# Variants of a minibinder against fructose-2,6-bisphosphatase

The target was fructose-2,6-bisphosphatase from Paracoccaceae.

Target sequence: MALTLLRHTRPAGAEGLCYGRSDLVLTDTFESECAAILDRLAPSEVVITSPLQRCRLLAELIAAHWSVPLIVDDDWIEMNFGRWETVPWDHIPRTELDAWAADFYDYDGHGGETVRHLERRVTSALSKVPQDALIVTHAGVIKAALAHHGRPDAWQHRTGYGVALRLD

Starting binder sequence: GISPRELYRRSLKLARDAEAIVEGNDEKLAQGIRRAVRKLRRAVKEAKEDGSSAASVREVEIKGDYVEEMLKVYEEWGR

The predicted pose of the binder on its target:
């Protein structure tokens, strides 16, 4: 089964910030990033996207270019970081960072989503994916998808902006 | 315990190691680590300038601990 996960393009004003569900705006390089992505991607029969604009606007362009259906699915949204949303990482209290590192899967002190909850909803979302799909989503979601597929070091995996990962 | 001179040497090594670990990564957490490293380097400089007072030595320890905690999160999430 061919499945491709694509990380969104670079959002504007996000340097060093923690964000997940925050709906950040696009950079002025968005169109050139999209063109580069389209040059590299093999077409899929359907595009599925996170609702956030950094994913959705990219997915709309891809789906229009390929003349295929577009599905917006809330289950592909990034991890909700709660109180940490839009806080610079180096402004998050050390004690909270230590608590997350010590309880990686189940820490919820920010009032957002645990890593375990993210993994569960991505696992559920994957069960609904039709054959030959492109999923436009986020770095944390890609980690969860890799974890579901039993990939070693899934949570340490890094996917650059506009980079696609194929799962076979 | 270790002397202030040894603390500063270890702190500057931590700064270099952290910079190397995040090299080439322009992601959000990696940039936070670079900012934390700059704060650590500044704390070391200030501690040396004030004759290694107890307060300034403590600031170096606090800033170094912060870099180490950020690297732990980076190893789990941003790697």
């Amino acid at each position: 089964m061919a499945l491709t996960l694509l990380r969104h393009t670079r959002p504007a004003g996000a340097e060093g910030l923690c964000y997940g569900r925050s709906d950040l705006v696009l950079t002025d390089t968005f169109e050139s990033e999209c063109a580069a992505i389209l040059d590299r991607l093999a077409p899929s029969e359907v595009v599925i996207t996170s609702p956030l604009q950094r994913c959705r606007l990219l997915a709309e362009l891809i789906a229009a270019h390929w003349s295929v259906p577009l599905i917006v699915d809330d289950d592909w949204i990034e991890m909700n970081f709660g109180r940490w949303e839009t806080v610079p990482w180096d402004h998050i209290p050390r004690t909270e960072l230590d608590a997350w590192a010590a309880d990686f899967y189940d820490y919820d002190g920010h009032g957002g989503e645990t890593v375990r909850h993210l993994e569960r909803r991505v696992t559920s979302a994957l069960s609904k994916v039709p054959q030959d799909a492109l999923i436009v989503t986020h770095a944390g979601v890609i980690k969860a998808a890799l974890a579901h597929h039993g990939r070693p070091d899934a949570w340490q995996h890094r996917t650059g902006y506009g980079v696609a990962l194929r799962l076979d | 315990g270790i002397s202030p001179r040894e603390l500063y040497r270890r702190s500057l090594k931590l700064a270099r190691d952290a910079e190397a670990i995040v090299e080439g990564n322009d992601e959000k957490l990696a940039q936070g680590i670079r900012r934390a490293v700059r704060k650590l380097r500044r704390a070391v400089k200030e501690a040396k300038e004030d004759g290694s007072s107890a307060a300034s030595v403590r600031e170096v320890e606090i800033k170094g601990d912060y870099v180490e905690e950020m690297l732990k999160v980076y190893e789990e999430w941003g790697r």

All structures, and all judgments of whether a change strengthened, weakened or maintained binding, came from computation rather than measurement.

## The binder's loops and helices 2 and 3

Step 1 put glutamine in place of Asn25, in the binder loop preceding helix 2. Predicted binding was weaker, and the starting design remained the running best. Asn25 had rested against target Arg158, whereas the variant could not be placed reliably on the target. Glutamine carries the same amide one methylene farther out, so the extra length may have suited this loop poorly.

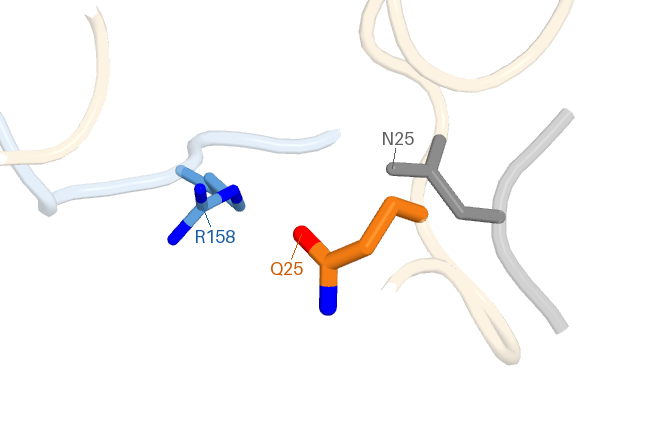
Glutamine in place of binder Asn25, with the old side chain in gray, the new one in orange and target Arg158 in blue. Dashes in these pictures mark polar contacts in a single prediction; the text counts only contacts that most of the models share.

Step 2 combined serine in place of Asp65, on helix 3, with proline in place of Arg79, at the binder's C terminus. The pair was computed to be unfavorable and was dropped. Asp65 had formed a salt bridge with target Arg94, and Arg79 had lain against target Gln156. The variant's binding mode was uncertain. Serine removes a complementary charge and proline restricts the backbone, and either could have been responsible.

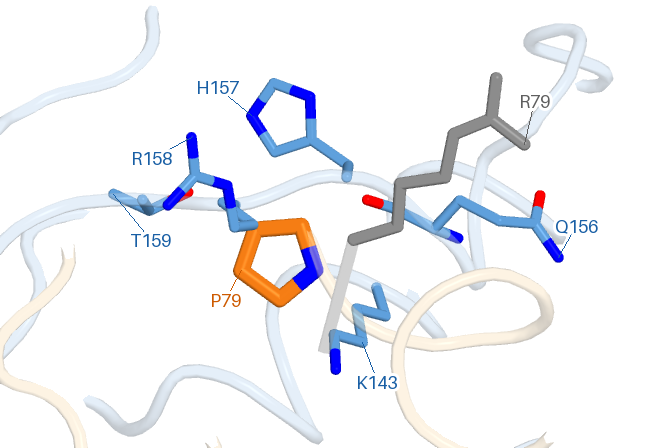
Proline in place of binder Arg79, with the variant laid onto the earlier pose near target Lys143, Gln156 and Arg158.

Step 3 introduced proline in place of Lys28, at the start of helix 2, and glutamate in place of Asp65. The modelled interface improved greatly, and this variant became the running best. Lys28 had touched target Tyr19 and Trp89 and hydrogen-bonded to the Tyr19 backbone, but it had also held a positive charge near target Arg7. Pro28 lay against target Gly16 and Tyr19 without that repulsion, and proline is generally well tolerated at the beginning of a helix. Glu65 kept the salt bridge to target Arg94 with a longer reach, although binder Arg58 now approached that same positive residue. The contributions of the two changes were not separated.

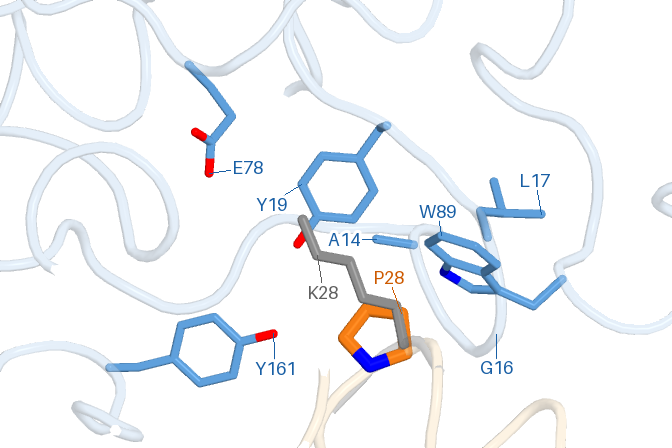
Proline in place of binder Lys28, shown with target Gly16, Tyr19 and Trp89.

Step 4 put glutamine in place of Arg79. Computed binding went down sharply, so arginine was retained. Instead of meeting target Gln156, residue 79 now hydrogen-bonded to the backbone of target Leu17, Tyr19 and Gly20, and contacted His8, Cys18 and Phe81. Binder Asn25 also lost its hydrogen bond to target Arg158. Such different partners suggested that the binder had shifted to another pose, whose new hydrogen bonds did not make up for the arrangement it had left.

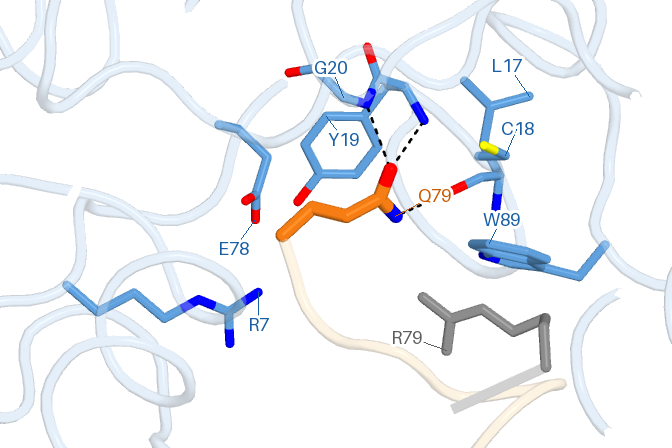
Glutamine in place of binder Arg79, with the old binder laid onto the new pose near target Leu17, Cys18, Tyr19 and Gly20.

## The surfaces around target Leu97 and Tyr19

Step 5 placed glutamine in place of Tyr66, on helix 3. The variant was a better predicted binder and was carried forward. Tyrosine had leaned on target Asp90, Arg94 and Leu97 while hydrogen-bonding to the backbone of Trp89, Asp90 and Ile92. Glutamine gave up that packing but preserved the bonds to Asp90 and Ile92. Meanwhile, binder Lys39 gained a hydrogen bond to target His91, and binder Glu69 reached target Leu97. A slimmer polar side chain may have satisfied the target backbone while letting its neighbors settle closer.

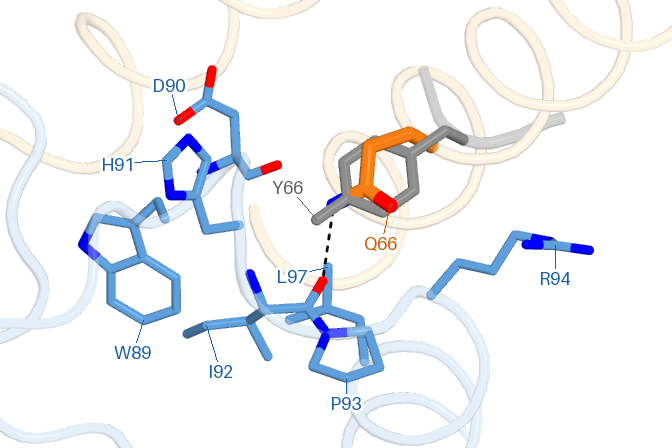
Glutamine in place of binder Tyr66, beside target Trp89, Asp90, Ile92, Arg94 and Leu97.

Step 6 put arginine in place of Val73, farther along helix 3. Predicted binding was much weaker, and the change was discarded. Valine had sat against target Leu97 and Trp100, while the arginine variant had no dependable bound structure. A long, charged side chain was probably a poor match for this nonpolar patch.

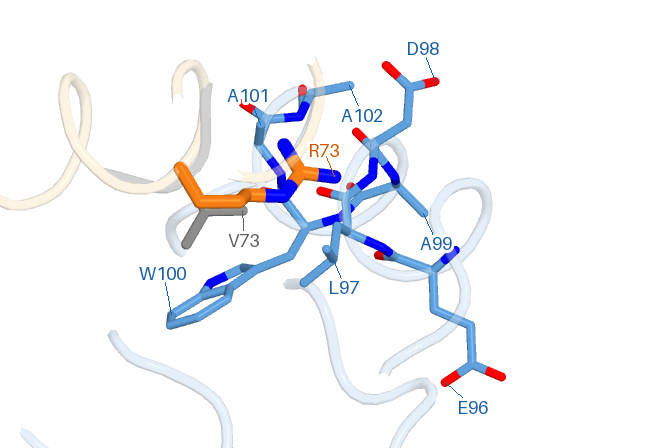
Arginine in place of binder Val73, with the variant laid onto the earlier pose near target Leu97 and Trp100.

Step 7 paired leucine in place of Glu27 with threonine in place of Pro28, where the loop enters helix 2. The modelled interface deteriorated severely, and neither change was kept. Glu27 had formed a salt bridge with target Arg7 and touched Arg158, while Pro28 had met target Gly16 and Tyr19. The variant's position was too uncertain to assign new contacts. Loss of the charge pair, loss of proline's rigidity, or both could have explained the result.

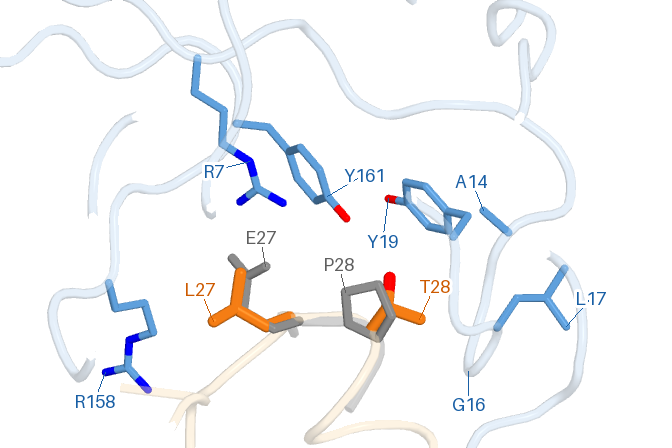
Leucine in place of binder Glu27 and threonine in place of Pro28, laid onto the earlier pose near target Arg7, Gly16, Tyr19 and Arg158.

Step 8 introduced alanine in place of Glu69, on helix 3. Computed binding went up, giving a new running best. Glutamate had contacted target Arg94, Leu97 and Asp98, which brought its negative charge close to that of Asp98. Alanine still touched Arg94 and Leu97. Elsewhere, binder Arg35 gained a hydrogen bond to the backbone of target Glu15, and binder Arg58 no longer lay close to target Arg94. Relief of charge repulsion was a plausible explanation, perhaps helped by alanine's preference for helices.

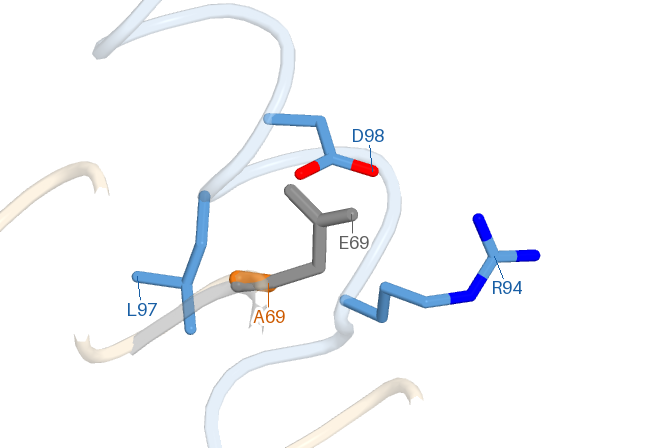
Alanine in place of binder Glu69, facing target Arg94, Leu97 and Asp98.

## Around target Gln156, Arg158 and Trp100

Step 9 combined serine in place of Glu76, near the end of helix 3, with histidine in place of Arg79. Predicted binding was about the same, and the running best stood. Like glutamate, Ser76 touched target Phe104 and hydrogen-bonded through its own backbone to target Gln156, an interaction that needs no particular side chain. His79 maintained the contact with Gln156. Binder Trp77 lost its packing against target Lys143, with no evident net cost.

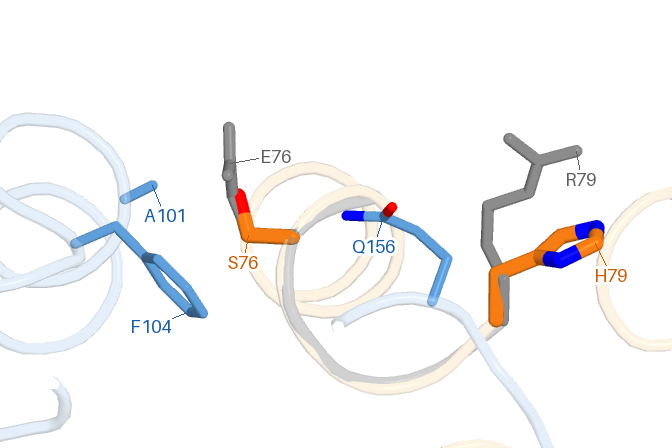
Serine in place of binder Glu76 and histidine in place of Arg79, shown with target Ala101, Phe104 and Gln156.

Step 10 put methionine in place of Glu75, also on helix 3. The change was computed to be neutral and was not adopted. Both side chains only grazed target Gln156, so the more hydrophobic methionine presumably had little surface to bury.

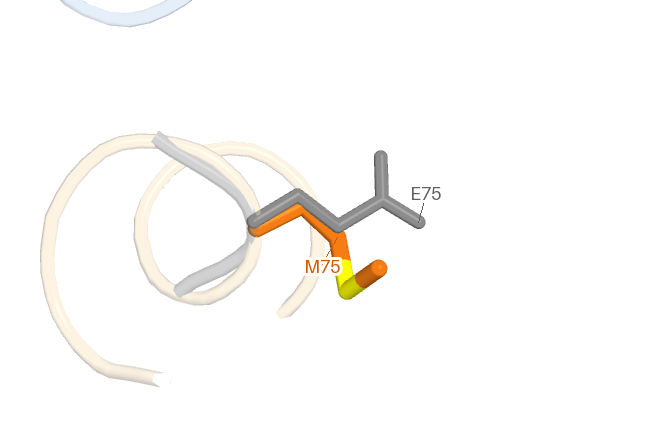
Methionine in place of binder Glu75, with no target residue near enough to be drawn.

Step 11 introduced aspartate in place of Asn25. Computed binding held roughly level, and asparagine stayed. Aspartate remained against target Arg158 and exchanged the hydrogen bond for a salt bridge, while binder Gln66 lost its bond to the backbone of target Asp90. Taken with the glutamine variant, this suggested that a short side chain mattered more here than charge.

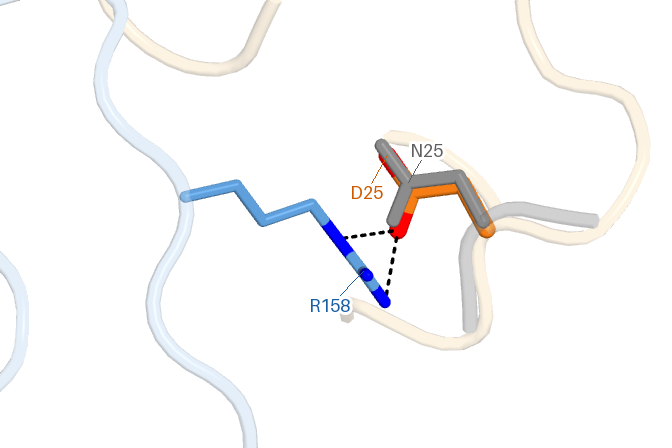
Aspartate in place of binder Asn25, next to target Arg158.

Step 12 put lysine in place of Val73. This variant was a far poorer predicted binder and was set aside. No reliable pose emerged to show what replaced valine's contacts with target Leu97 and Trp100. Lysine thus behaved like arginine, supporting the inference that this patch accommodated long, positive side chains poorly, although length and charge were not distinguished.

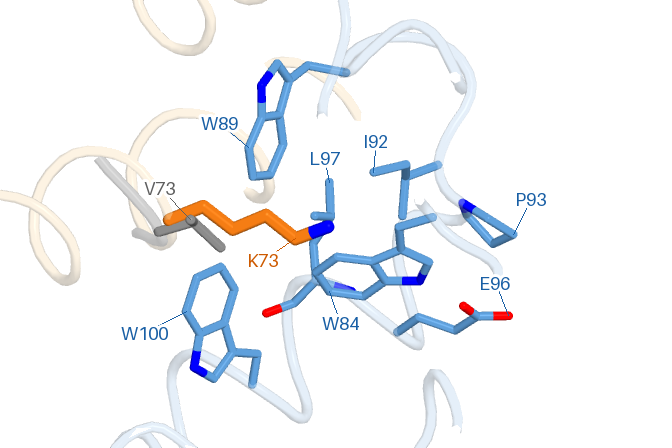
Lysine in place of binder Val73, with the variant laid onto the earlier pose near target Trp89, Leu97 and Trp100.

Step 13 joined aspartate in place of Asn25 with leucine in place of Glu76. The modelled interface neither improved nor deteriorated appreciably, leaving the running best unchanged. Leucine added target Ala101 to the existing Phe104 and Gln156 contacts, and binder Lys72 also reached Ala101. Asp25 again formed a salt bridge with target Arg158, but neither it nor binder Glu27 now packed against that residue. The gains and losses may have offset each other.

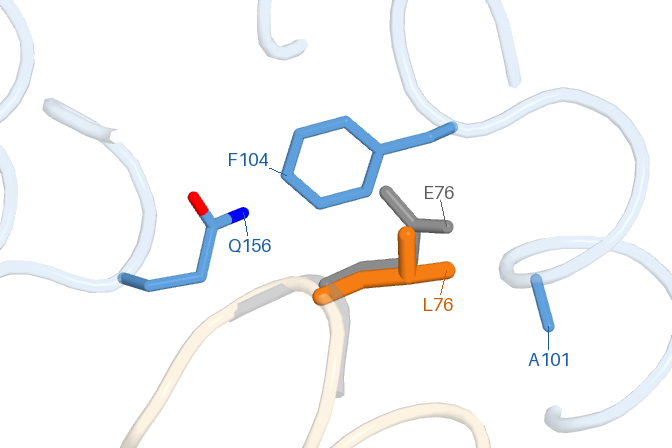
Leucine in place of binder Glu76, beside target Ala101, Phe104 and Gln156.

## The target segment from Trp89 to Arg94

Step 14 paired asparagine in place of Gly24, in the loop before helix 2, with aspartate in place of Glu65. Predicted binding was essentially unchanged, and the pair was not carried forward. Residue 24 only brushed target Arg158 in either form. The shorter Asp65 still touched target Arg94 but lost the salt bridge, which therefore appeared dispensable in this background.

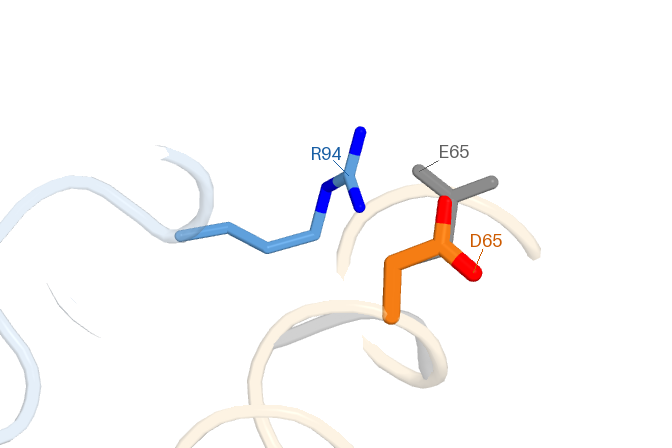
Aspartate in place of binder Glu65, shown with target Arg94.

Step 15 put tyrosine in place of Met70, on helix 3. The change was computed to be strongly unfavorable, and methionine was retained. Met70 had rested on target Trp89 and Asp90. Tyrosine kept those partners, hydrogen-bonded to their backbone and reached target Leu97, while binder Gln66 lost its bond to Asp90. The contacts did not explain so large a decline, since that same bond was lost without net cost in step 11. The rigid ring may have fitted less well than flexible methionine.

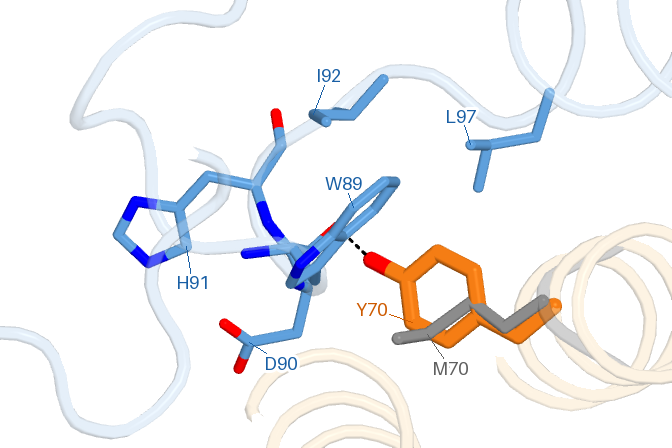
Tyrosine in place of binder Met70, against target Trp89, Asp90 and Leu97.

## The whole interface

The best design overall came from step 8. It carried Pro28, Glu65, Gln66 and Ala69, and its predicted binding was far stronger than that of the starting design.

Final binder sequence: GISPRELYRRSLKLARDAEAIVEGNDEPLAQGIRRAVRKLRRAVKEAKEDGSSAASVREVEIKGEQVEAMLKVYEEWGR

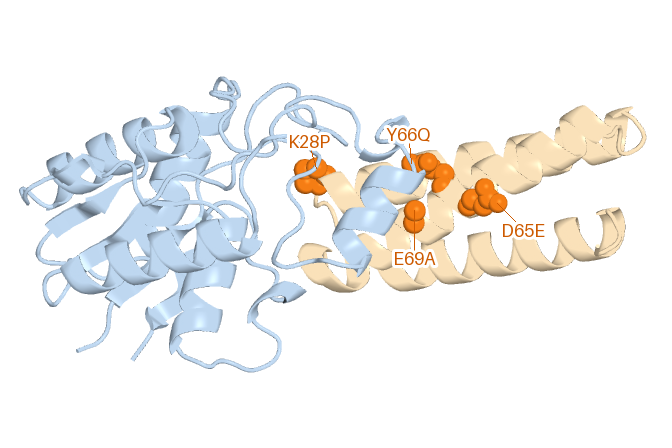
The final complex, with the target in pale blue, the binder in pale orange and the side chains that differ from the start as orange spheres.

The predictions favored a nonpolar face on helix 3, with Met70 against target Trp89, a small, uncharged Ala69 against Arg94 and Leu97, and a compact Val73 against Leu97 and Trp100. Binder Trp77, which was never varied, occupied a largely hydrophobic pocket that included target Met79, Phe81, Trp100, Phe104 and Trp155.

Around this face, the favored design used glutamine at binder position 66 to hydrogen-bond to the target backbone, proline at 28 beside target Tyr19, and a short polar residue at 25 beside target Arg158. Its charges complemented the target's: binder Asp26, Glu27 and Glu65 paired with target Arg10, Arg7 and Arg94, and binder Lys39 and Lys72 with target Asp90 and Asp98. Binder positions 24, 75 and 76 tolerated the changes tried.

The predictions disfavored long, positive side chains at binder position 73, tyrosine at 70, and glutamine at 25 or 79. They were also consistent with keeping like charges away from target Asp98 and, less certainly, Arg7. Added contacts alone did not ensure stronger predicted binding, which appeared to depend more on side chains whose size and charge matched the facing surface.